The antibody Fv covers a surface made mostly of loops, with an adjoining helix and strands, on its target, a glyoxalase/bleomycin resistance/extradiol dioxygenase family protein.

Target sequence: MNIAHVALWTRSLDAQVQFWETVFGGRSNDRYVSKNRPGFKSHFITLDDGPTIELMTLPGLPSAPSHPEFVGWAHIAINVGSKAQVDSMAAQAQASGSLLSAPRMTGDGFYEAVIADPDGNRIELVGA

Starting design: VH: QVQLVESGGGVVQPGGSLRLSCAASGFTFSDYIMHWVRQVPGKGLEWVAIINLGGDEKYYADSVQGRFTISRDNSKKTLFLRMNSLRAEDTAVYYCAKDTDDGVGFGYWGQGTLVTVSS VL: DIQMTQSPSTLSASVGDRVTITCRASQGIFDDLAWYQQKPGKAPKLLIYKASTLQSGVPSRFSGSGSGTEFTLTITSLQPEDFATYYCQQDSYGWTFGQGTKVEIK

Folding the sequences together gives this model.
């Protein structure tokens, strides 16, 4: 068994597609427009390896909870290849105001930083 | 020839109710997403509601959520808008509109029916 | 919420003129933009969808362009029947219309 895809809801589908393409070098398929769920639209983002990322929108989506931790899926972690790449991507995220946690070694032995996507979702950048 | 004919408009007191109908012909009604769009006389357009092919998925503008109900009868080729708790700002010409084949834009519109909410 | 802003609000022109109307979205909407023409007492008529695709039966003097946040409707040689109000509408995130642009005879 393997994870086929992970999915997220967004109010800014175009911003999410641009984010995954620009920050992670992902490739998007053509936009899907649903006849069964009026206003539902989606893209799948393919990275070099691992599951695809499904980006979805629907009219009238409620805002995410404002509390930084809540019951549910917390983050996804992306292996970016090296500590140097973690540092580089974290610096870019800091310059754009999207860095949530600076690069550091964790207590369980990972070199990682945390960045925000366009909707404030947490993405861990993991080195080597 | 695609035709959409709205009916059921009129004058109603604030807090009152109306049901609009839209009779469709010239296309396979059950194959298309349908919309209601309104326009205050002399003003711009505001989208109101959408319904899918089977009528089981519906979505509304915030301004009418909880007060209006869109529905359809595919066997009678008719679209409906039931309007409850009407307010002065609901005064408008109401159009039914047929979605395009690819779901972008409103390809055909009826001539509209006027709803006036006044005391 | 997404906002659609048209400019100008009113435009005076003569028959034969080239007319340009712009529509700006408050965030990117890909090419999910439609243009409508409306004459007094009539329903809107779809002119262009997907930013640049002409609806069947619409004269070729109408054209649309743009993507993302900036879109343009152009009439290359204005005709007497083209004096009307024009609306843009996005459908990336629900359905939102611009406030309209009235094209009047000079």
């Amino acid at each position: 068994m393997n994870i086929a895809h992970v999915a997220l809801w967004t109010r800014s589908l175009d911003a999410q597609v641009q984010f995954w393409e620009t920050v992670f070098g992902g490739r998007s398929n053509d936009r899907y427009v649903s006849k069964n769920r009026p206003g539902f639209k989606s893209h799948f983002i393919t990275l070099d390896d691992g599951p695809t990322i499904e980006l979805m929108t629907l009219p009238g989506l409620p805002s995410a909870p404002s509390h930084p931790e809540f019951v549910g899926w917390a983050h996804i972690a992306i292996n970016v290849g090296s500590k140097a790449q973690v540092d580089s991507m974290a610096a870019q995220a800091q310059a754009s105001g999207s860095l949530l946690s600076a690069p550091r070694m964790t207590g369980d032995g990972f070199y990682e930083a945390v960045i925000a996507d366009p909707d404030g979702n947490r993405i861990e950048l993991v080195g080597a | 020839q695609v035709q959409l004919v709205e009916s059921g408009g009129g004058v109603v007191q604030p807090g009152g109710s109306l049901r609009l109908s839209c009779a469709a012909s010239g296309f396979t009604f059950s194959d298309y997403i349908m919309h209601w769009v309104r326009q205050v006389p002399g003003k711009g357009l505001e989208w109101v509601a959408i319904i899918n092919l089977g009528g089981d998925e519906k979505y509304y503008a915030d301004s009418v959520q909880g007060r209006f109900t869109i529905s359809r009868d595919n066997s009678k080729k008719t679209l409906f808008l039931r309007m409850n708790s009407l307010r002065a700002e609901d005064t408008a010409v109401y159009y039914c509109a047929k979605d395009t084949d690819d779901g972008v834009g409103f390809g055909y519109w009826g001539q509209g029916t006027l709803v006036t909410v006044s005391s | 919420d997404i906002q659609m802003t048209q400019s100008p609000s009113t435009l005076s022109a003569s028959v034969g003129d080239r007319v340009t109307i712009t529509c700006r979205a408050s965030q990117g909407i890909f090419d999910d933009l439609a243009w409508y023409q409306q004459k007094p007492g009539k329903a809107p008529k779809l002119l262009i969808y997907k930013a640049s695709t002409l609806q069947s039966g619409v004269p070729s003097r109408f054209s649309g362009s743009g993507s993302g946040t900036e879109f343009t409707l152009t009439i290359t040689s204005l005709q007497p029947e083209d004096f009307a109000t024009y609306y843009c509408q996005q459908d990336s995130y629900g359905w939102t219309f611009g406030q309209g642009t009235k094209v009047e005879i000079k």

All structures and binding outcomes here are computational estimates; none has been measured. Numbering runs sequentially along each chain, and the parent is the best design so far.

Q: In the computational model, does light-chain G28D + Y93D tighten or loosen the complex?

A: It loosens the modelled complex greatly. In the parent, light-chain Tyr93 lies against target Arg11, Ser12 and Leu13 and hydrogen-bonds to Leu13 and Asp14, while light-chain Gly28 grazes Asp14. Two new carboxylates may repel that target aspartate, but the candidate has no reliable structure to confirm this.

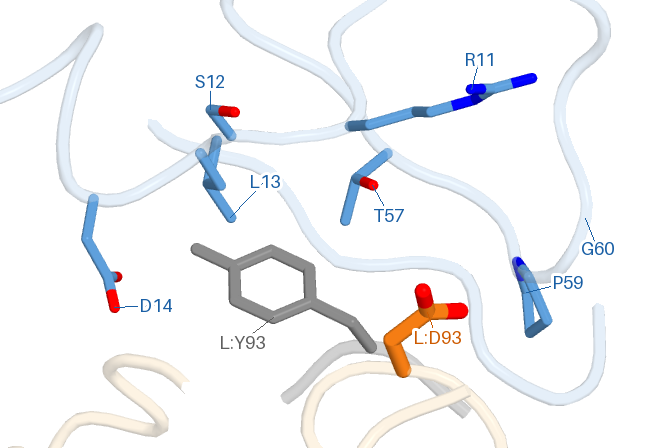
Light-chain Y93D, old side chain gray and new orange, is shown with target residues in blue, including Arg11, Leu13 and Asp14. In every panel, a dashed line is a polar contact in that particular model; only those that persist from model to model count as bonds in the text.

Q: Light-chain D32I + Y93M would impair recognition of the target. True?

A: True, predicted recognition is severely impaired. Isoleucine cannot keep the salt bridge from light-chain Asp32 to target Arg31, and methionine lacks tyrosine's ring and hydroxyl. Either loss could matter, though the candidate's placement is uncertain.

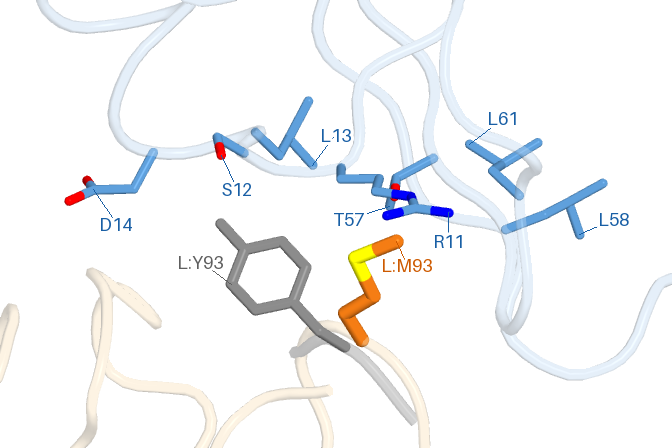
Light-chain Y93M is shown with target Arg11, Ser12, Leu13 and Asp14.

Q: Is the interaction likely to be reinforced by heavy-chain D99S + light-chain F30I?

A: Yes, it is predicted to be reinforced, and this candidate becomes the parent. Light-chain Ile30 still touches target Leu13 and Asp14 but loses Arg31. Heavy-chain position 99 makes no lasting contact before or after. Elsewhere, heavy-chain Glu57 meets target Pro38, and light-chain Tyr93 trades target Ser12 and Leu13 for hydrogen bonds to the Gly60 and Leu61 backbone. That shift may explain the gain, which neither substitution can claim alone.

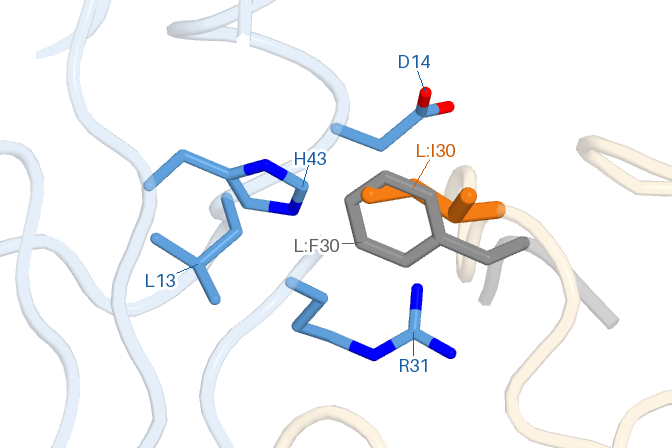
Light-chain F30I is shown with target Leu13, Asp14, Arg31 and His43.

Q: Would light-chain Q27L + Y93R strengthen the binder's grip?

A: No, the predicted grip weakens sharply. Light-chain Leu27 loses glutamine's hydrogen bond to the target Arg11 backbone. Light-chain Arg93 bonds there instead but gives up target Gly60 and Leu61, apparently a poor exchange.

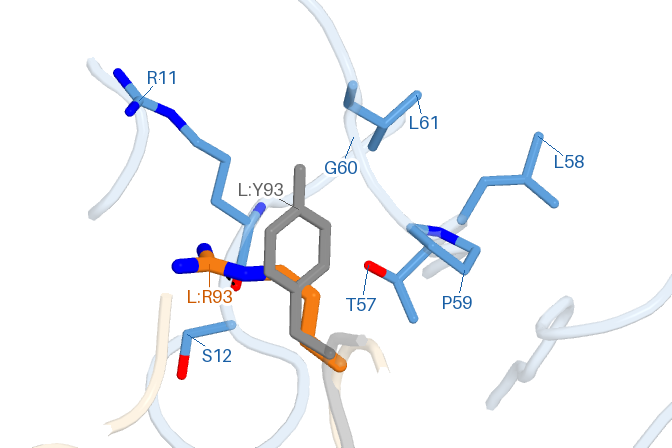
Light-chain Y93R is shown with target Arg11, Gly60 and Leu61.

Q: Does heavy-chain G103L + light-chain Y93E tighten or loosen the modelled complex?

A: It loosens the modelled complex greatly. Heavy-chain Gly103 only brushes target Val33 and Lys35, and leucine may not fit there. Glutamate also removes the light-chain ring that rests on target Arg11. Without a dependable structure, both explanations are tentative.

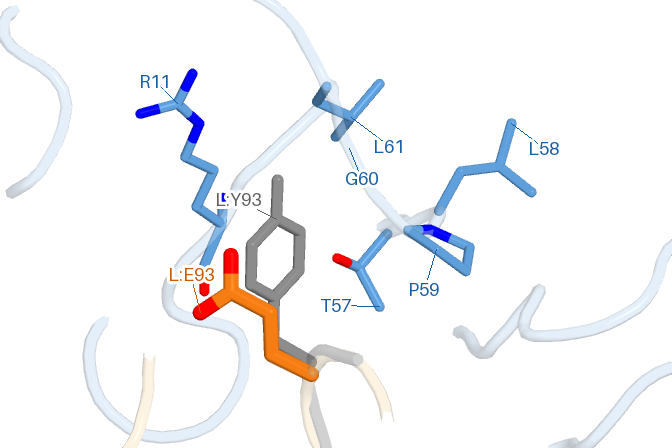
Light-chain Y93E is shown with target Arg11, Pro59, Gly60 and Leu61.

Q: Light-chain G28R + S92Y would impair recognition. True?

A: True, computed recognition is far poorer. Light-chain Gly28 skims target Ser12 and Asp14, and light-chain Ser92 skims target Lys41 and Thr57. Bulky replacements may crowd these spots, although no trustworthy arrangement emerges to show it.

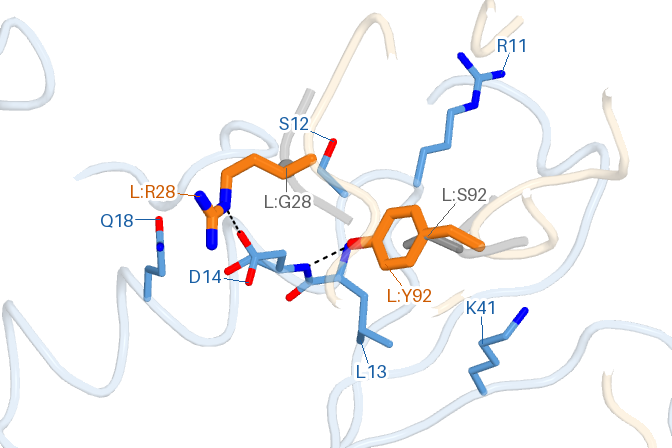
Light-chain G28R + S92Y is shown with target Ser12, Asp14 and Lys41.

Q: Is light-chain I30F + G94N likely to reinforce the interaction?

A: Yes, the model favors it, and it becomes the parent. The restored light-chain Phe30 spreads across target Leu13, Asp14, Val17 and Arg31, and the backbones of light-chain residues 29 and 30 bond to that aspartate. Light-chain Asn94 bonds to the target Gly60 backbone, where glycine had no stable contact. Broader packing and added hydrogen bonds plausibly outweigh a lost salt bridge between light-chain Asp32 and target Lys41, though each substitution's share is unknown.

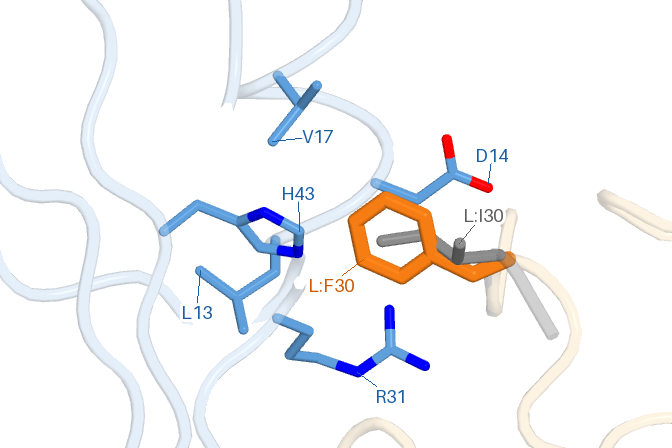
Light-chain I30F is shown with target Leu13, Asp14, Val17 and Arg31.

Q: Would heavy-chain D101T + D102S strengthen the grip?

A: No, predicted binding stays roughly level, so the parent is kept. Target Lys35 loses its hydrogen bond to the backbone of heavy-chain residue 101 and its packing with heavy-chain Leu53. Heavy-chain residue 102 still grazes target Val33, while light-chain Phe30 gains target His43. The two CDR-H3 charges therefore seem dispensable.

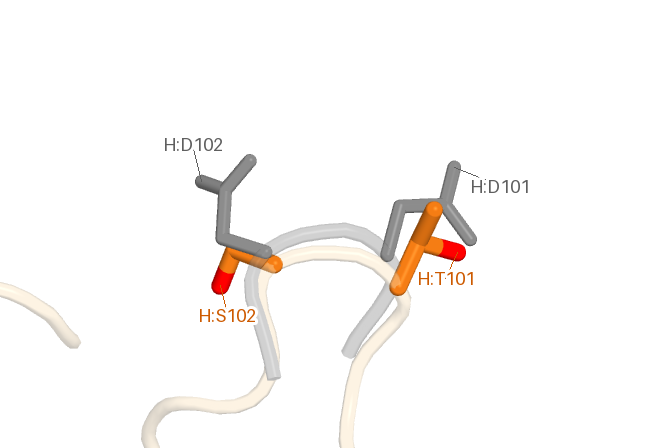
Heavy-chain D101T + D102S is shown with no target residue near enough to draw.

Q: In the model, does heavy-chain E57D + light-chain Y93S tighten or loosen the complex?

A: The modelled complex is much looser. Heavy-chain Asp57, one carbon shorter than glutamate, keeps target Pro38 but loses the packing and salt bridge with Arg37. Light-chain Ser93 bonds to the target Arg11 backbone but lacks tyrosine's packing there and its bonds to Gly60 and Leu61. Lost reach is a likely cause.

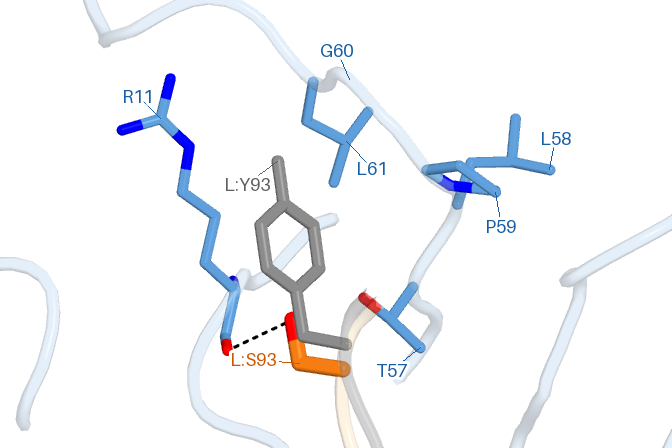
Light-chain Y93S is shown with target Arg11, Gly60 and Leu61.

Q: Heavy-chain N52V + light-chain D91Q would impair recognition. True?

A: True, predicted recognition suffers badly. Valine lacks the amide with which heavy-chain Asn52 can bond to the target Asn36 backbone, and neutral glutamine cannot replace the salt bridge from light-chain Asp91 to target Lys41. These losses are inferred, since the candidate cannot be placed reliably.

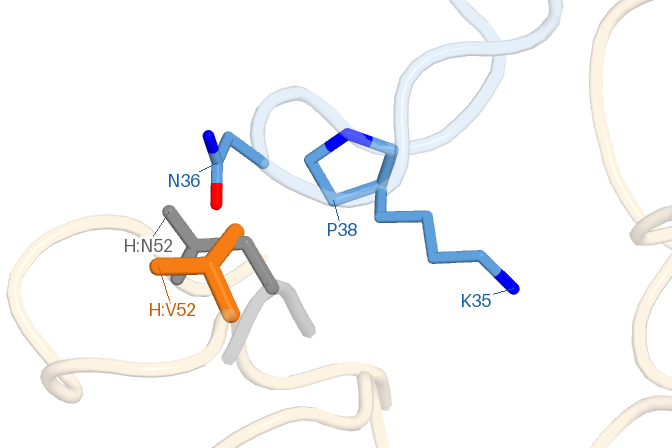
Heavy-chain N52V is shown with target Lys35, Asn36 and Pro38.

Q: Is the interaction likely to be reinforced by heavy-chain E57N + light-chain S52D?

A: Yes, reinforcement is predicted, and both substitutions carry forward. Heavy-chain Asn57 exchanges glutamate's contacts with target Arg37 and Pro38, salt bridge included, for a hydrogen bond to the Asn36 backbone. Light-chain position 52 has no consistent contact in either form, but light-chain Asp32 regains its bridge to target Lys41. An amide may suit the target loop's backbone, though its contribution is not isolated.

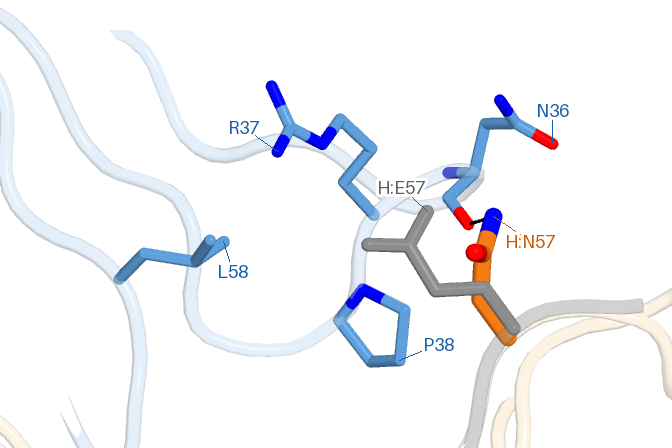
Heavy-chain E57N is shown with target Asn36, Arg37 and Pro38.

Q: Would heavy-chain I33V + light-chain I29L strengthen the grip?

A: No, the computed grip is far weaker. The smaller heavy-chain Val33 keeps target Lys35 but loses Pro38, which heavy-chain Asn57 now touches. Heavy-chain Asn52 also drops a hydrogen bond to target Asn36, while light-chain Leu29 retains the backbone bond to target Asp14. These modest changes only partly explain so large a decline.

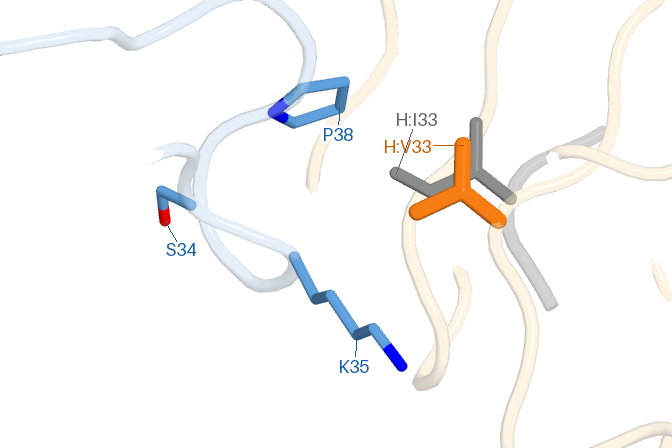
Heavy-chain I33V is shown with target Ser34, Lys35 and Pro38.

Q: Does heavy-chain I50L + light-chain D91L tighten or loosen the modelled complex?

A: It loosens the modelled complex markedly. Heavy-chain Leu50 still rests on target Pro38. Light-chain Leu91 keeps its backbone bond to target Lys41, and neighboring Ser92 adds another, but the salt bridge disappears. Heavy-chain Asp101 also loses its bond to target Lys35. The missing charge is a plausible cause, as it is with D91Q.

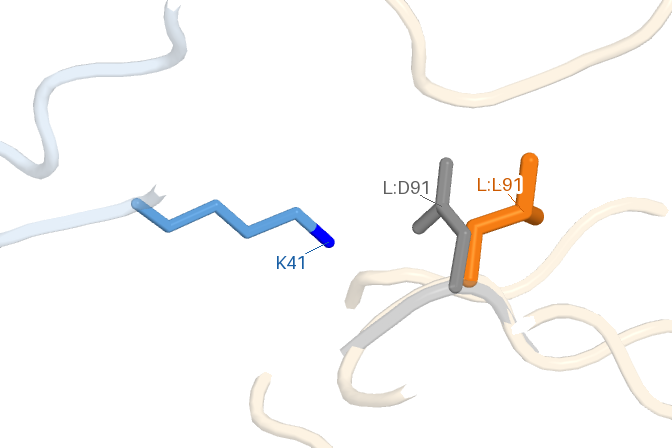
Light-chain D91L is shown with target Lys41.

Q: Heavy-chain N57R + light-chain F30H would impair recognition. True?

A: True, predicted recognition falls steeply. Heavy-chain Arg57 abandons the bond to target Asn36 and lies against Pro38 and Arg37, whose like charge probably repels it. The smaller, more polar light-chain His30 touches only target Asp14, losing Leu13, Val17, Arg31 and His43. Heavy-chain Asn52 and light-chain Ile29 and Asn94 each lose a hydrogen bond too.

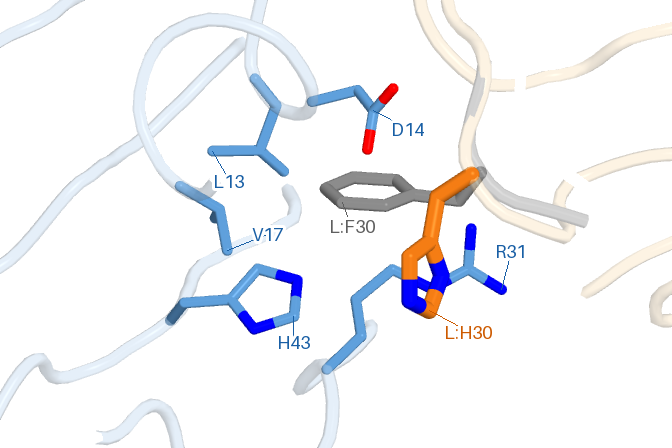
Light-chain F30H is shown with target Leu13, Asp14, Val17, Arg31 and His43.

The best design carries heavy-chain E57N + D99S and light-chain S52D + G94N. It has a confidently modelled interface and is predicted to bind far better than the start.

Final design: VH: QVQLVESGGGVVQPGGSLRLSCAASGFTFSDYIMHWVRQVPGKGLEWVAIINLGGDNKYYADSVQGRFTISRDNSKKTLFLRMNSLRAEDTAVYYCAKSTDDGVGFGYWGQGTLVTVSS VL: DIQMTQSPSTLSASVGDRVTITCRASQGIFDDLAWYQQKPGKAPKLLIYKADTLQSGVPSRFSGSGSGTEFTLTITSLQPEDFATYYCQQDSYNWTFGQGTKVEIK

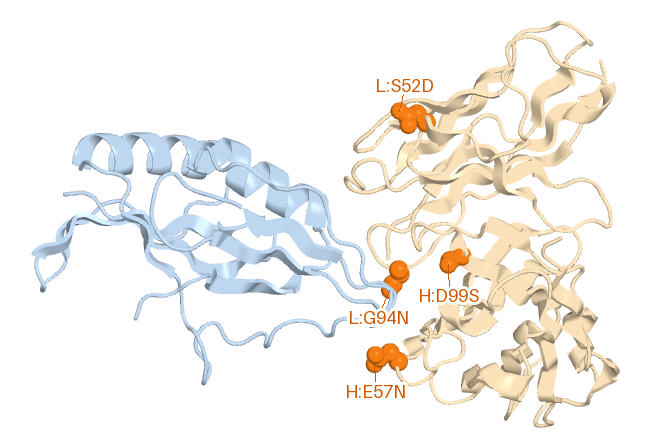
The final complex shows the target in pale blue, the binder in pale orange and side chains differing from the start as orange spheres.

On the light chain, the predictions favor aromatic rings at Phe30, against the target helix around Leu13, and at Tyr93, spanning target Arg11 and the Gly60 loop. They also favor carboxylates at light-chain 31, 32 and 91, facing target Arg31 and Lys41, and an amide at light-chain 94 for the target backbone. On the heavy chain, they favor hydrophobic Ile33 and Ile50 against target Pro38, with Asn52 and Asn57 bonding to target Asn36.

The predictions argue against replacing light-chain Tyr93, neutralizing light-chain Asp91, shrinking heavy-chain Ile33 or placing positive charge beside target Arg37. Added bulk at light-chain 28 and 92 or heavy-chain 103 also looks unfavorable. Because every candidate pairs two substitutions, each of these preferences remains an inference.